Designing an antibody Fv against RlpA

A tryptophan on a strand of the endolytic peptidoglycan transglycosylase RlpA is the landmark of this site, and all three heavy-chain CDR loops of the starting antibody touch it. Every structure and outcome here is a computational prediction, and none has been measured.

Target: MPLRHAARAALACLALAGSVPCAQAEVASWYGSGHRTANGERFAPDGLTAAHRSLPFGTRVRVTYGRRSVVVRINDRGPFIAGRAIDLSRGAARAIGLSGVGRVHLAILG

Starting Fv: VH: QVQLLQSGAELVRPGSSVKISCKASGYTLDDYLMHWVKQRPGQGLEWIGQISAFFDAAHYNGNFRDKATLTADKSSSTAYMHLSSLTSEDSAVYFCARAEGVDHPLDYWGQGTLVTVSA VL: DIQMTQSPASLSVSVGETVTITCRASENIRNALIWYQQKQGKSPQLLVYAASNLADGVPSRFSGSGSGTQYSLKINSLQSEDFGSYYCQHLGLLRFTFGAGTKLEIK

A model of the two together, with the target as the first chain:
């Protein structure tokens, strides 16, 4: 699956070398419920948070879907789904219009 | 307490349609995805689709795109599945089940609704 | 499309035996593997998620394992309430697929 997009992304990344590598567009989804996130917080579905497998908790990430972006704070672990890089809170998904699964660009802000 | 209560059994004729309800209680319908699953007698489970009441958006197994329509009513906390153009192959138990997110496990299931398509 | 091949289709066993059920995916699913239990005449219930995590209230005699394309559910010291059907599932990228199931019967 990603190999065909990797070829297109590699060509686009040469055009964008000054800021963010776009060679690896990421796949995102969302979740609307949970009791406690992996960093120990109570999950707030309308907050601006996300799950990621490896980024440090507290990392801020700009997530771009089409023409819309949202900044999320990593406070959870996952997704544990093949081919999925990030799982957005419901509030973050709403902010960018991601109602299901979609390709996004991730920019780590710190 | 979480409960998914489905509408009762249906006996219908070929070519007709049926609408199955799944009333959610003990949680906010908007916070979860609702899935529908088919099980023919003595057979396994087949995924039909999922709906988000929050986004008013549904996604389907391609085999069911022309068979099933999923809707949800936030005010009554009820999800619905409409099955059209029924044949004997549609005779099955249909389950609703919820998930915390798009690709999350189905953590609570309804009791099932038996649909029997008979001439 | 991801296909899930589950084996065996059925198994006759006695209380107290150890049972292993397998599920093979047609491609690497990176532990996005779920197990459900369905007792006779009941709805399925979540048993294992992410290949190896037990759902709340599931007895420790159940365990899930595997990686890549090969996954297993093991039941140590089978109890009478464990008889029924078991299904694996891949639920991801809106390509949701169940295995055909394994029926666990009293010998």
């Amino acid at each position: 699956m990603p190999l065909r997009h990797a070829a297109r992304a590699a060509l686009a990344c040469l055009a964008l070398a000054g800021s963010v590598p776009c060679a690896q567009a990421e796949v995102a989804s969302w979740y609307g419920s949970g009791h406690r996130t992996a960093n120990g917080e109570r999950f707030a579905p309308d907050g601006l948070t996300a799950a990621h497998r490896s980024l440090p908790f507290g990392t801020r990430v700009r997530v771009t879907y089409g023409r819309r972006s949202v900044v999320v704070r990593i406070n959870d672990r996952g997704p544990f789904i093949a081919g999925r890089a990030i799982d957005l809170s419901r509030g973050a998904a709403r902010a960018i219009g991601l109602s299901g699964v979609g390709r996004v660009h991730l920019a780590i802000l710190g | 307490q979480v409960q998914l209560l489905q509408s009762g059994a249906e006996l219908v004729r070929p070519g007709s349609s049926v609408k199955i309800s799944c009333k959610a209680s003990g949680y906010t319908l908007d916070d979860y995805l609702m899935h529908w699953v088919k099980q023919r007698p003595g057979q396994g489970l087949e995924w039909i689709g999922q709906i988000s009441a929050f986004f008013d958006a549904a996604h389907y197994n391609g085999n069911f795109r022309d068979k099933a329509t999923l809707t949800a009513d936030k005010s009554s906390s009820t999800a619905y599945m409409h099955l059209s153009s029924l044949t004997s192959e549609d005779s099955a138990v249909y389950f609703c089940a919820r998930a915390e997110g798009v690709d999350h496990p189905l953590d609570y299931w309804g009791q099932g609704t038996l649909v029997t398509v008979s001439a | 499309d991801i296909q899930m091949t589950q084996s065996p289709a059925s198994l006759s066993v006695s209380v107290g035996e150890t049972v292993t059920i397998t599920c093979r995916a047609s491609e690497n699913i990176r532990n996005a593997l779920i197990w459900y239990q369905q007792k006779q005449g009941k709805s399925p219930q979540l048993l294992v998620y992410a290949a190896s995590n037990l759902a709340d209230g599931v007895p420790s005699r159940f365990s899930g394992s595997g990686s890549g394309t090969q996954y297993s559910l093991k039941i140590n010291s089978l109890q009478s309430e464990d008889f029924g059907s078991y299904y694996c599932q891949h639920l991801g990228l809106l390509r949701f697929t169940f295995g055909a199931g394994t029926k666990l019967e009293i010998k």

Binder residues carry HC or LC for heavy or light chain, and unprefixed residues belong to the target. Numbering runs sequentially along each chain.

The tryptophan, Trp30, is surrounded by HC Leu33, HC Ser52, HC Phe55 and HC Val102. HC Asp31 and HC Asp103 form salt bridges with Arg90 and Arg84 respectively, while the light chain covers Phe80, Ile81, Ala82 and Val101. Each trial makes swaps in the reference, the best design so far.

Trial 1 combines HC F54W, LC N31Y and LC L94V, and computed binding goes down sharply. In the reference, HC Phe54 lies against the helix residues Arg90 and Arg94, LC Asn31 grazes Phe80, and LC Leu94 meets Val101. The larger rings may fit poorly, but the variant is not placed reliably enough to tell.

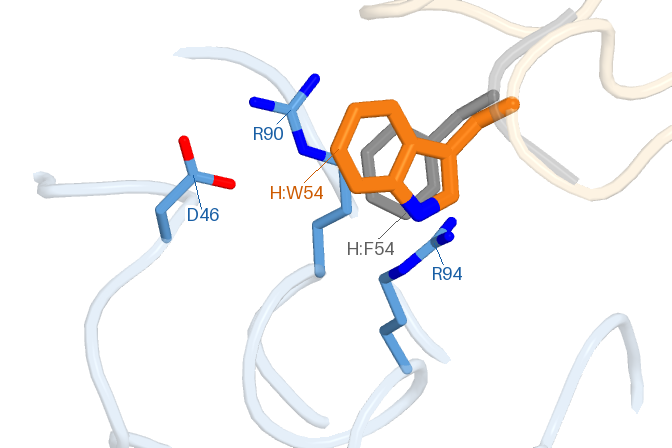
HC F54W beside Asp46, Arg90 and Arg94, with the old side chain gray, the new one orange and target residues blue. Each close-up shows one of several predicted models, with close polar atoms joined by dashes; a bond that most other predictions lack is treated as absent in the text.

Trial 2, with HC Y32T, HC V102R and HC H104Y, comes out far behind in the prediction. HC Thr32 loses the tyrosine's hydrogen bond to Ser33. HC Arg102 keeps the backbone bond to Trp30, and HC Tyr104 still bonds to Asp87 while reaching Ile81, but packing on Leu98 and Arg84 is lost elsewhere. These losses may outweigh the gains.

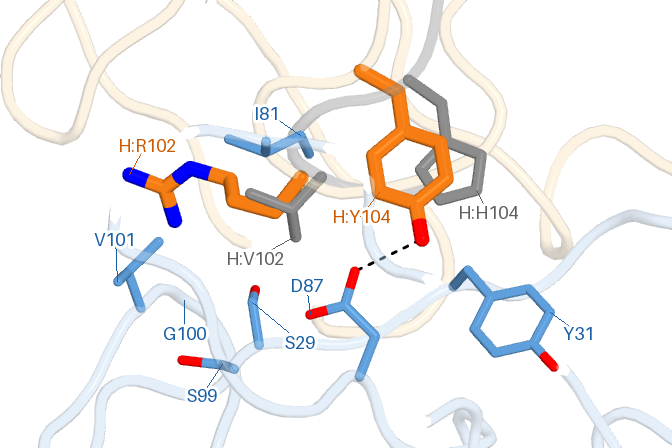
HC V102R and HC H104Y with Ser29, Tyr31, Ile81, Asp87 and Val101.

Trial 3 makes HC D30E, HC F55I and HC G101L, and predicted binding is greatly reduced. The HC Phe55 ring normally nestles among Trp30, Ala93, Arg94, Leu98 and Ser99. HC Gly101 skirts Trp30 and Tyr31, and the HC Asp30 backbone bonds to Arg90. No dependable complex emerges, so losing the ring and crowding the glycine site are only possible causes.

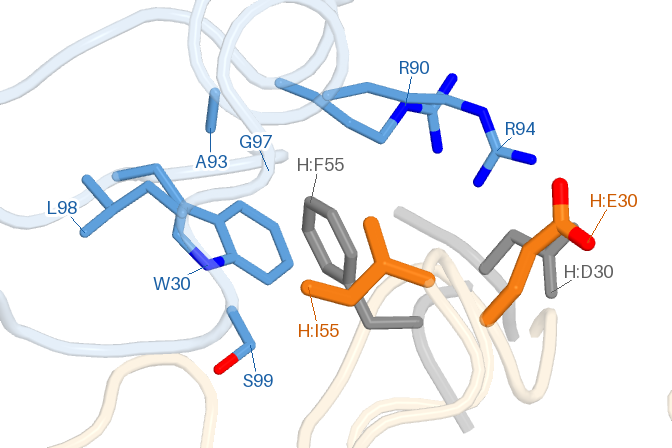
HC F55I and HC D30E near Trp30, Arg90, Arg94 and Leu98.

Trial 4 pairs HC D31N with HC V102P, and computed binding goes down. HC Asn31 touches Gly32 but gives up the backbone bond to Ser33, and the Arg90 salt bridge becomes a hydrogen bond. HC Pro102 still rests on Trp30 and Gly100, but the backbone bond to Trp30 disappears, consistent with proline having no amide hydrogen.

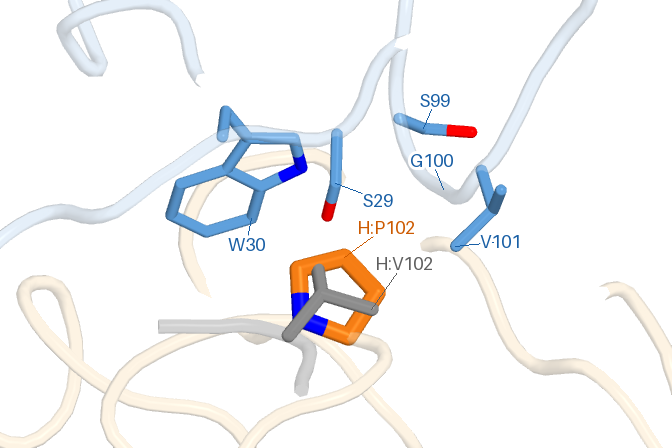
HC V102P among Ser29, Trp30, Gly100 and Val101.

Trial 5 brings HC D31N, LC L93F and LC R95N, leaving predicted binding essentially unchanged. HC Asn31 again hydrogen-bonds to Arg90, suggesting that the salt bridge is dispensable here. LC Phe93 settles against Val101 as LC Leu94 leaves it, perhaps an even exchange. Neither residue at LC position 95 holds a steady target contact.

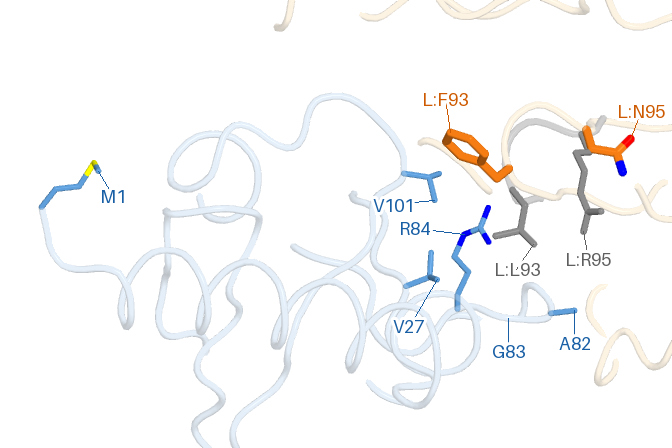
LC L93F and LC R95N with Val27, Ala82, Arg84 and Val101.

Trial 6 applies HC D31G, HC L33F and HC S52P, and falls far behind in the prediction. The swaps remove a partner of Arg90 and alter two residues that lean on Trp30. Glycine loosens a backbone and proline restricts it, so the loops may change shape, although the modelled placement is too uncertain to show this.

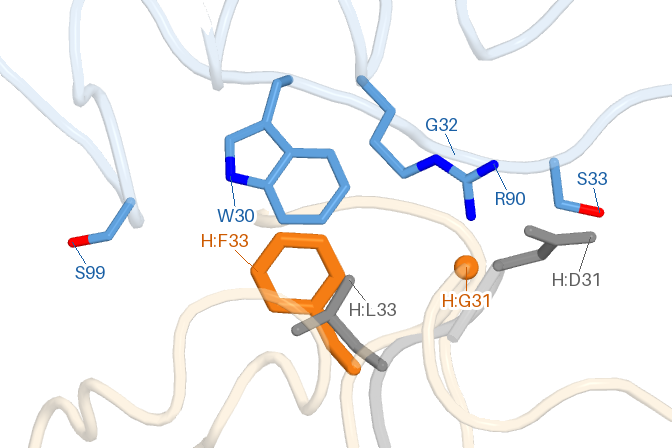
HC D31G and HC L33F near Trp30, Gly32, Ser33 and Arg90.

With HC F54V, HC E100N and LC G92Y in trial 7, computed binding drops steeply. Valine offers Arg90 and Arg94 less surface than phenylalanine, and tyrosine adds bulk where LC Gly92 brushes Ile81 and Arg84. HC Glu100 bonds to Gly32 and Ser33 through its backbone, which asparagine could in principle also do. The new contacts cannot be read with confidence.

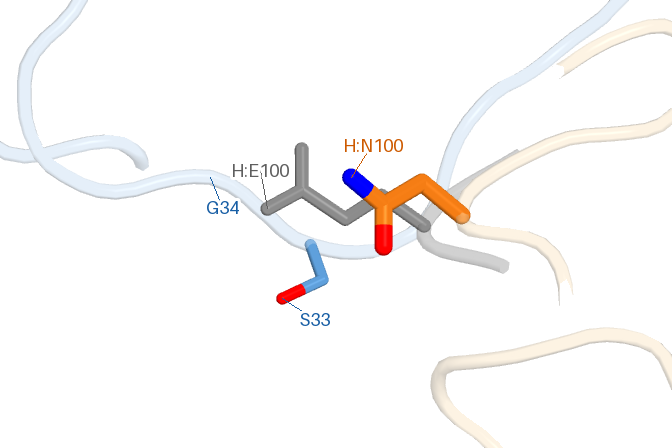
HC E100N beside Ser33 and Gly34.

Trial 8 introduces HC D30S and HC V102L, and predicted binding is much reduced. Both original residues make backbone hydrogen bonds, to Arg90 and Trp30 respectively. Leucine may fit less well than valine between Ser29, Trp30 and Gly100, but the variant has no reliable placement and neither swap is tested alone.

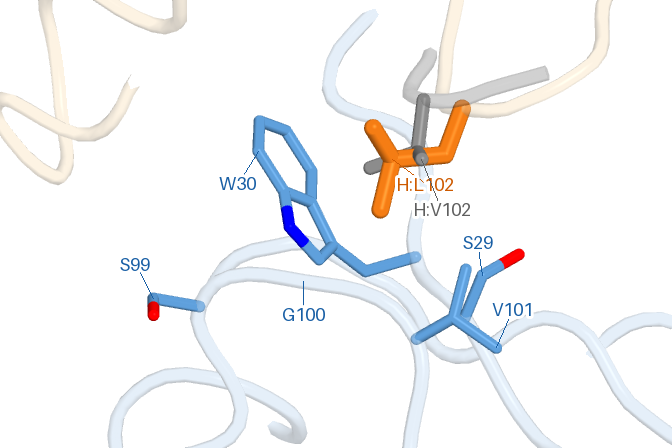
HC V102L with Ser29, Trp30, Gly100 and Val101.

Trial 9 combines HC S52I, HC V102I and LC G92Y, and comes out far behind in the prediction. Every swap adds bulk, two against Trp30 and one near Ile81 and Arg84. Crowding is a reasonable inference, though there is no trustworthy structure to confirm it.

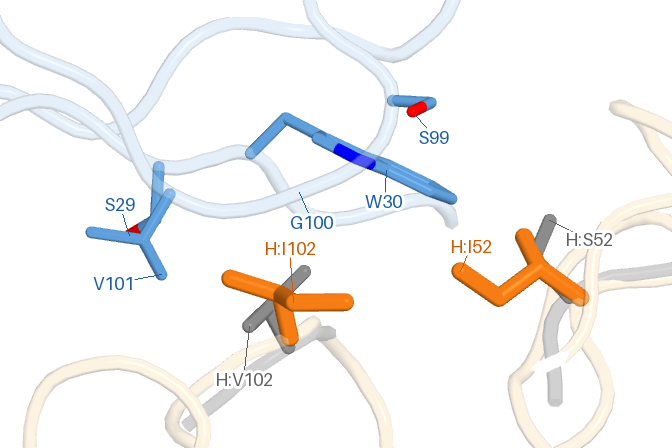
HC V102I and HC S52I around Ser29, Trp30, Ser99 and Gly100.

Trial 10 makes HC D31N, HC V102P and LC L94N, and computed binding goes up. Where leucine only rests on Val101, LC Asn94 hydrogen-bonds to its backbone and also touches Gly100. HC Pro102 now reaches Val101 too. Since this design differs from trial 4 only by LC L94N, that swap earns the credit in this background, probably by giving the target backbone a polar partner. All three swaps enter the reference.

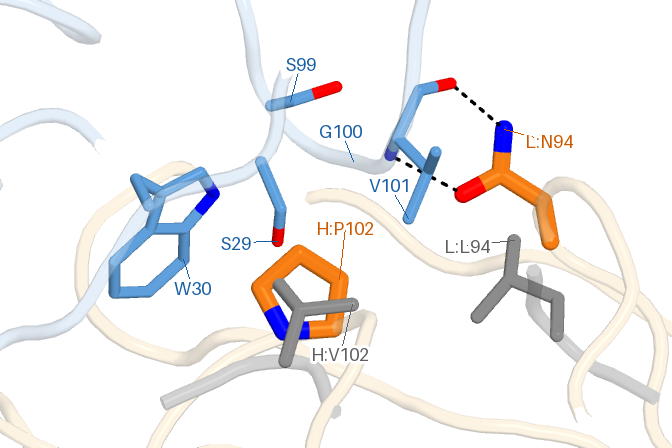
HC V102P and LC L94N beside Trp30, Gly100 and Val101.

Trial 11 pairs HC S52G with LC G92E, and predicted binding is greatly reduced. The old residues only graze Trp30 and Arg84 respectively, and the new ones make no lasting contact. Elsewhere, HC His104 loses its hydrogen bond to Asp87 while other bonds form. The contacts do not clearly explain so large a drop.

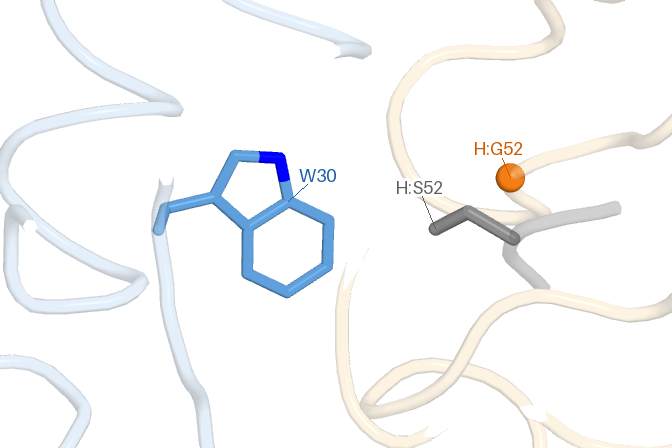
HC S52G next to Trp30.

Trial 12, with HC N31M and HC E100K, comes out ahead in the prediction. HC Met31 stays against Gly32 and gives up the hydrogen bond to Arg90, which now forms a salt bridge with HC Asp30. HC Lys100 keeps the backbone bond to Gly32, and HC His104 regains contact with Tyr31. The benefit may therefore be indirect, and it cannot be assigned to either swap. Both are carried forward.

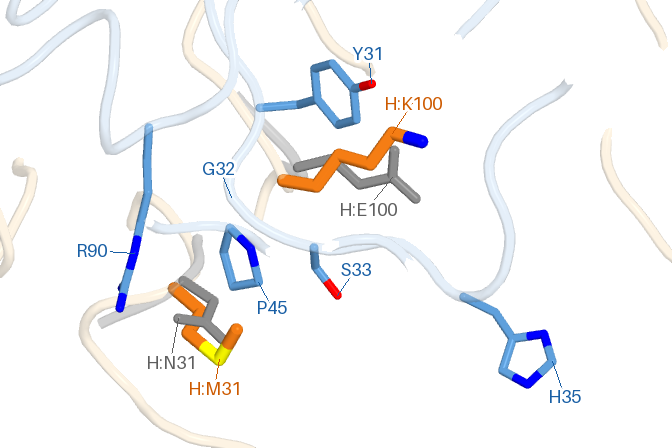
HC N31M and HC E100K with Tyr31, Gly32, Ser33 and Arg90.

Trial 13 tests HC M31N, LC R30N and LC A50V, and predicted binding stays about level. LC Val50 extends alanine's contact with Phe80 to Ile81. LC Asn30 keeps the backbone bond to Ala82 and leans on that residue instead of Gly83. HC Asn31 trades Gly32 contact for a hydrogen bond to Arg90. Gains and losses may cancel, and the reference stands.

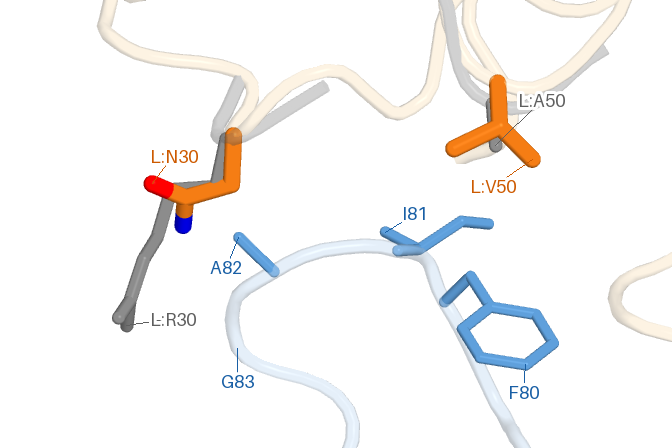
LC R30N and LC A50V along Phe80, Ile81, Ala82 and Gly83.

After HC G101F, HC P102K and LC L91V in trial 14, computed binding falls a long way. Large side chains replace compact ones beside Trp30, and lysine brings a charge to where proline meets Trp30, Gly100 and Val101. The backbone bond from LC Leu91 to Arg84 might also suffer. With the complex poorly defined, these remain guesses.

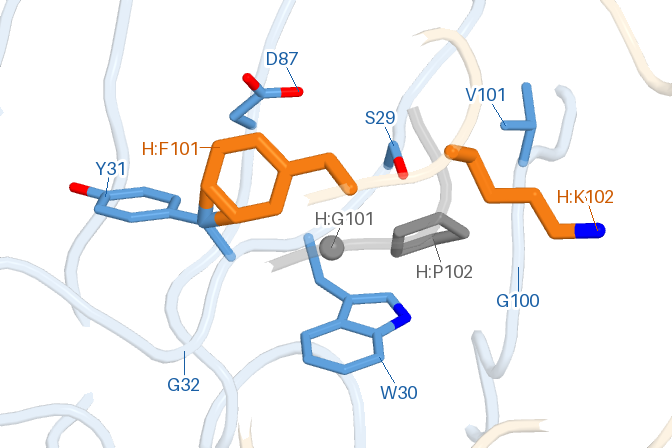
HC P102K and HC G101F near Trp30, Tyr31, Asp87 and Val101.

Trial 15 makes HC F55Y and LC R30F, and lands far behind in the prediction. Tyrosine adds a hydroxyl to a ring enclosed by Trp30, Ala93, Leu98 and their neighbours, while phenylalanine replaces an arginine lying along Ala82 and Gly83. The variant finds no convincing position, and either swap could be responsible.

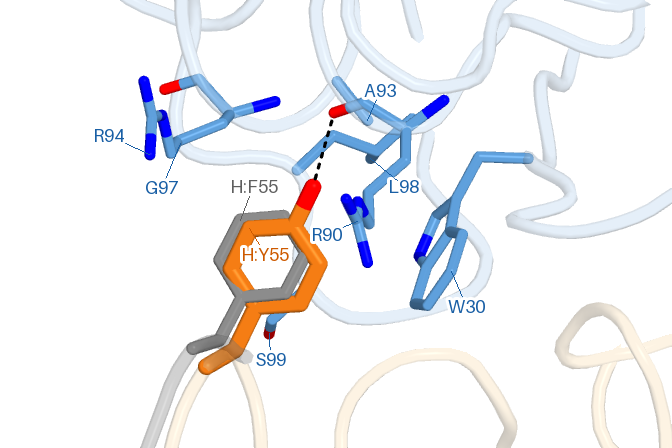
HC F55Y among Trp30, Ala93, Arg94, Leu98 and Ser99.

Trial 16 combines HC M31L, HC Y32L and HC F55Y, and predicted binding is sharply reduced. HC Tyr55 bonds to the Arg94 backbone but loses Ala93 and Leu98, suggesting that the hydroxyl displaces the ring. HC Leu32 cannot make the tyrosine's hydrogen bond to Ser33, and HC Leu31 shifts from Gly32 to Pro45 and Arg90, so the cost may be shared.

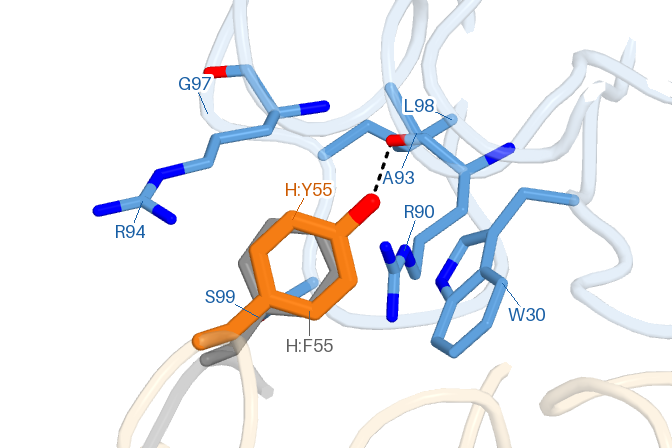
HC F55Y with Trp30, Arg90, Ala93, Arg94 and Leu98.

Trial 17 brings HC L33T, LC R30N and LC A50V, and predicted binding is improved. The smaller HC Thr33 preserves contact with Trp30, LC Asn30 rests on Ala82, and LC Val50 spans the hydrophobic pair Phe80 and Ile81. The light-chain swaps match trial 13, so the difference lies in adding HC Thr33, keeping HC Met31, or both. All three swaps are kept.

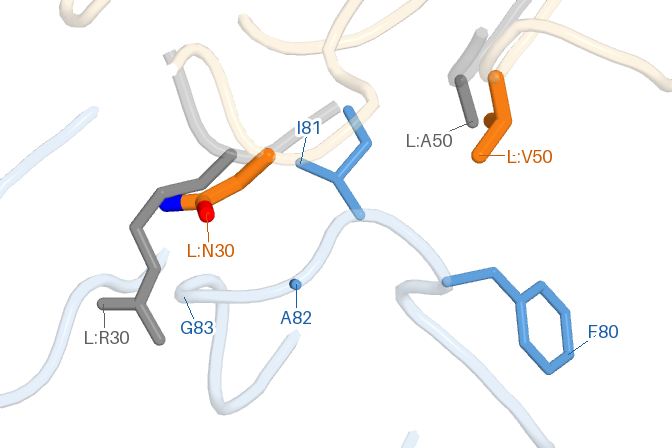
LC R30N and LC A50V beside Phe80, Ile81, Ala82 and Gly83.

The trial 17 design is the best overall, far ahead of the start in the prediction and with a confidently modelled interface. It carries HC D31M, HC L33T, HC E100K, HC V102P, LC R30N, LC A50V and LC L94N.

Final Fv: VH: QVQLLQSGAELVRPGSSVKISCKASGYTLDMYTMHWVKQRPGQGLEWIGQISAFFDAAHYNGNFRDKATLTADKSSSTAYMHLSSLTSEDSAVYFCARAKGPDHPLDYWGQGTLVTVSA VL: DIQMTQSPASLSVSVGETVTITCRASENINNALIWYQQKQGKSPQLLVYVASNLADGVPSRFSGSGSGTQYSLKINSLQSEDFGSYYCQHLGLNRFTFGAGTKLEIK

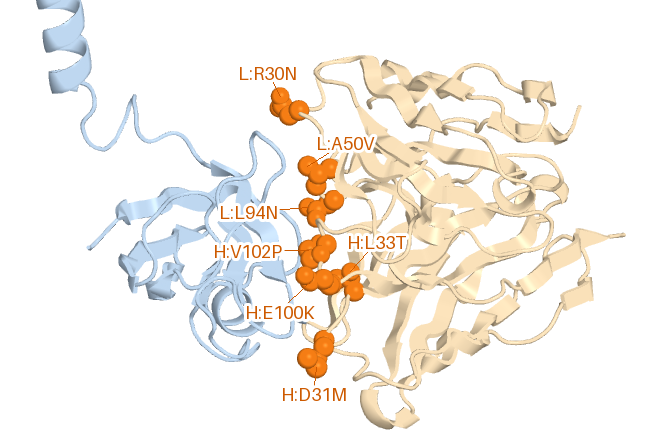
The whole final complex, with the target pale blue, the binder pale orange and side chains that differ from the start as orange spheres.

The predictions favor a close fit around Trp30, with phenylalanine at HC position 55 and compact residues such as HC Thr33, HC Ser52 and HC Pro102. HC Phe54 covers the helix arginines, HC Met31 lies on Gly32 and Ser33, and a small hydrophobic side chain at LC position 50 meets Phe80 and Ile81. Around these, the favored design supplies polar partners: HC Asp30 for Arg90, HC Asp103 for Arg84, HC Tyr32 for Ser33 and HC His104 for Asp87. The best-isolated gain is LC Asn94, which bonds to the Val101 backbone.

The predictions disfavor designs that replace HC Phe54, HC Phe55, HC Tyr32 or HC Ser52, put a larger side chain at HC position 102, or add bulk at HC Gly101 or LC Gly92. Those swaps always come with others, so each is a reason for caution rather than a proven cause.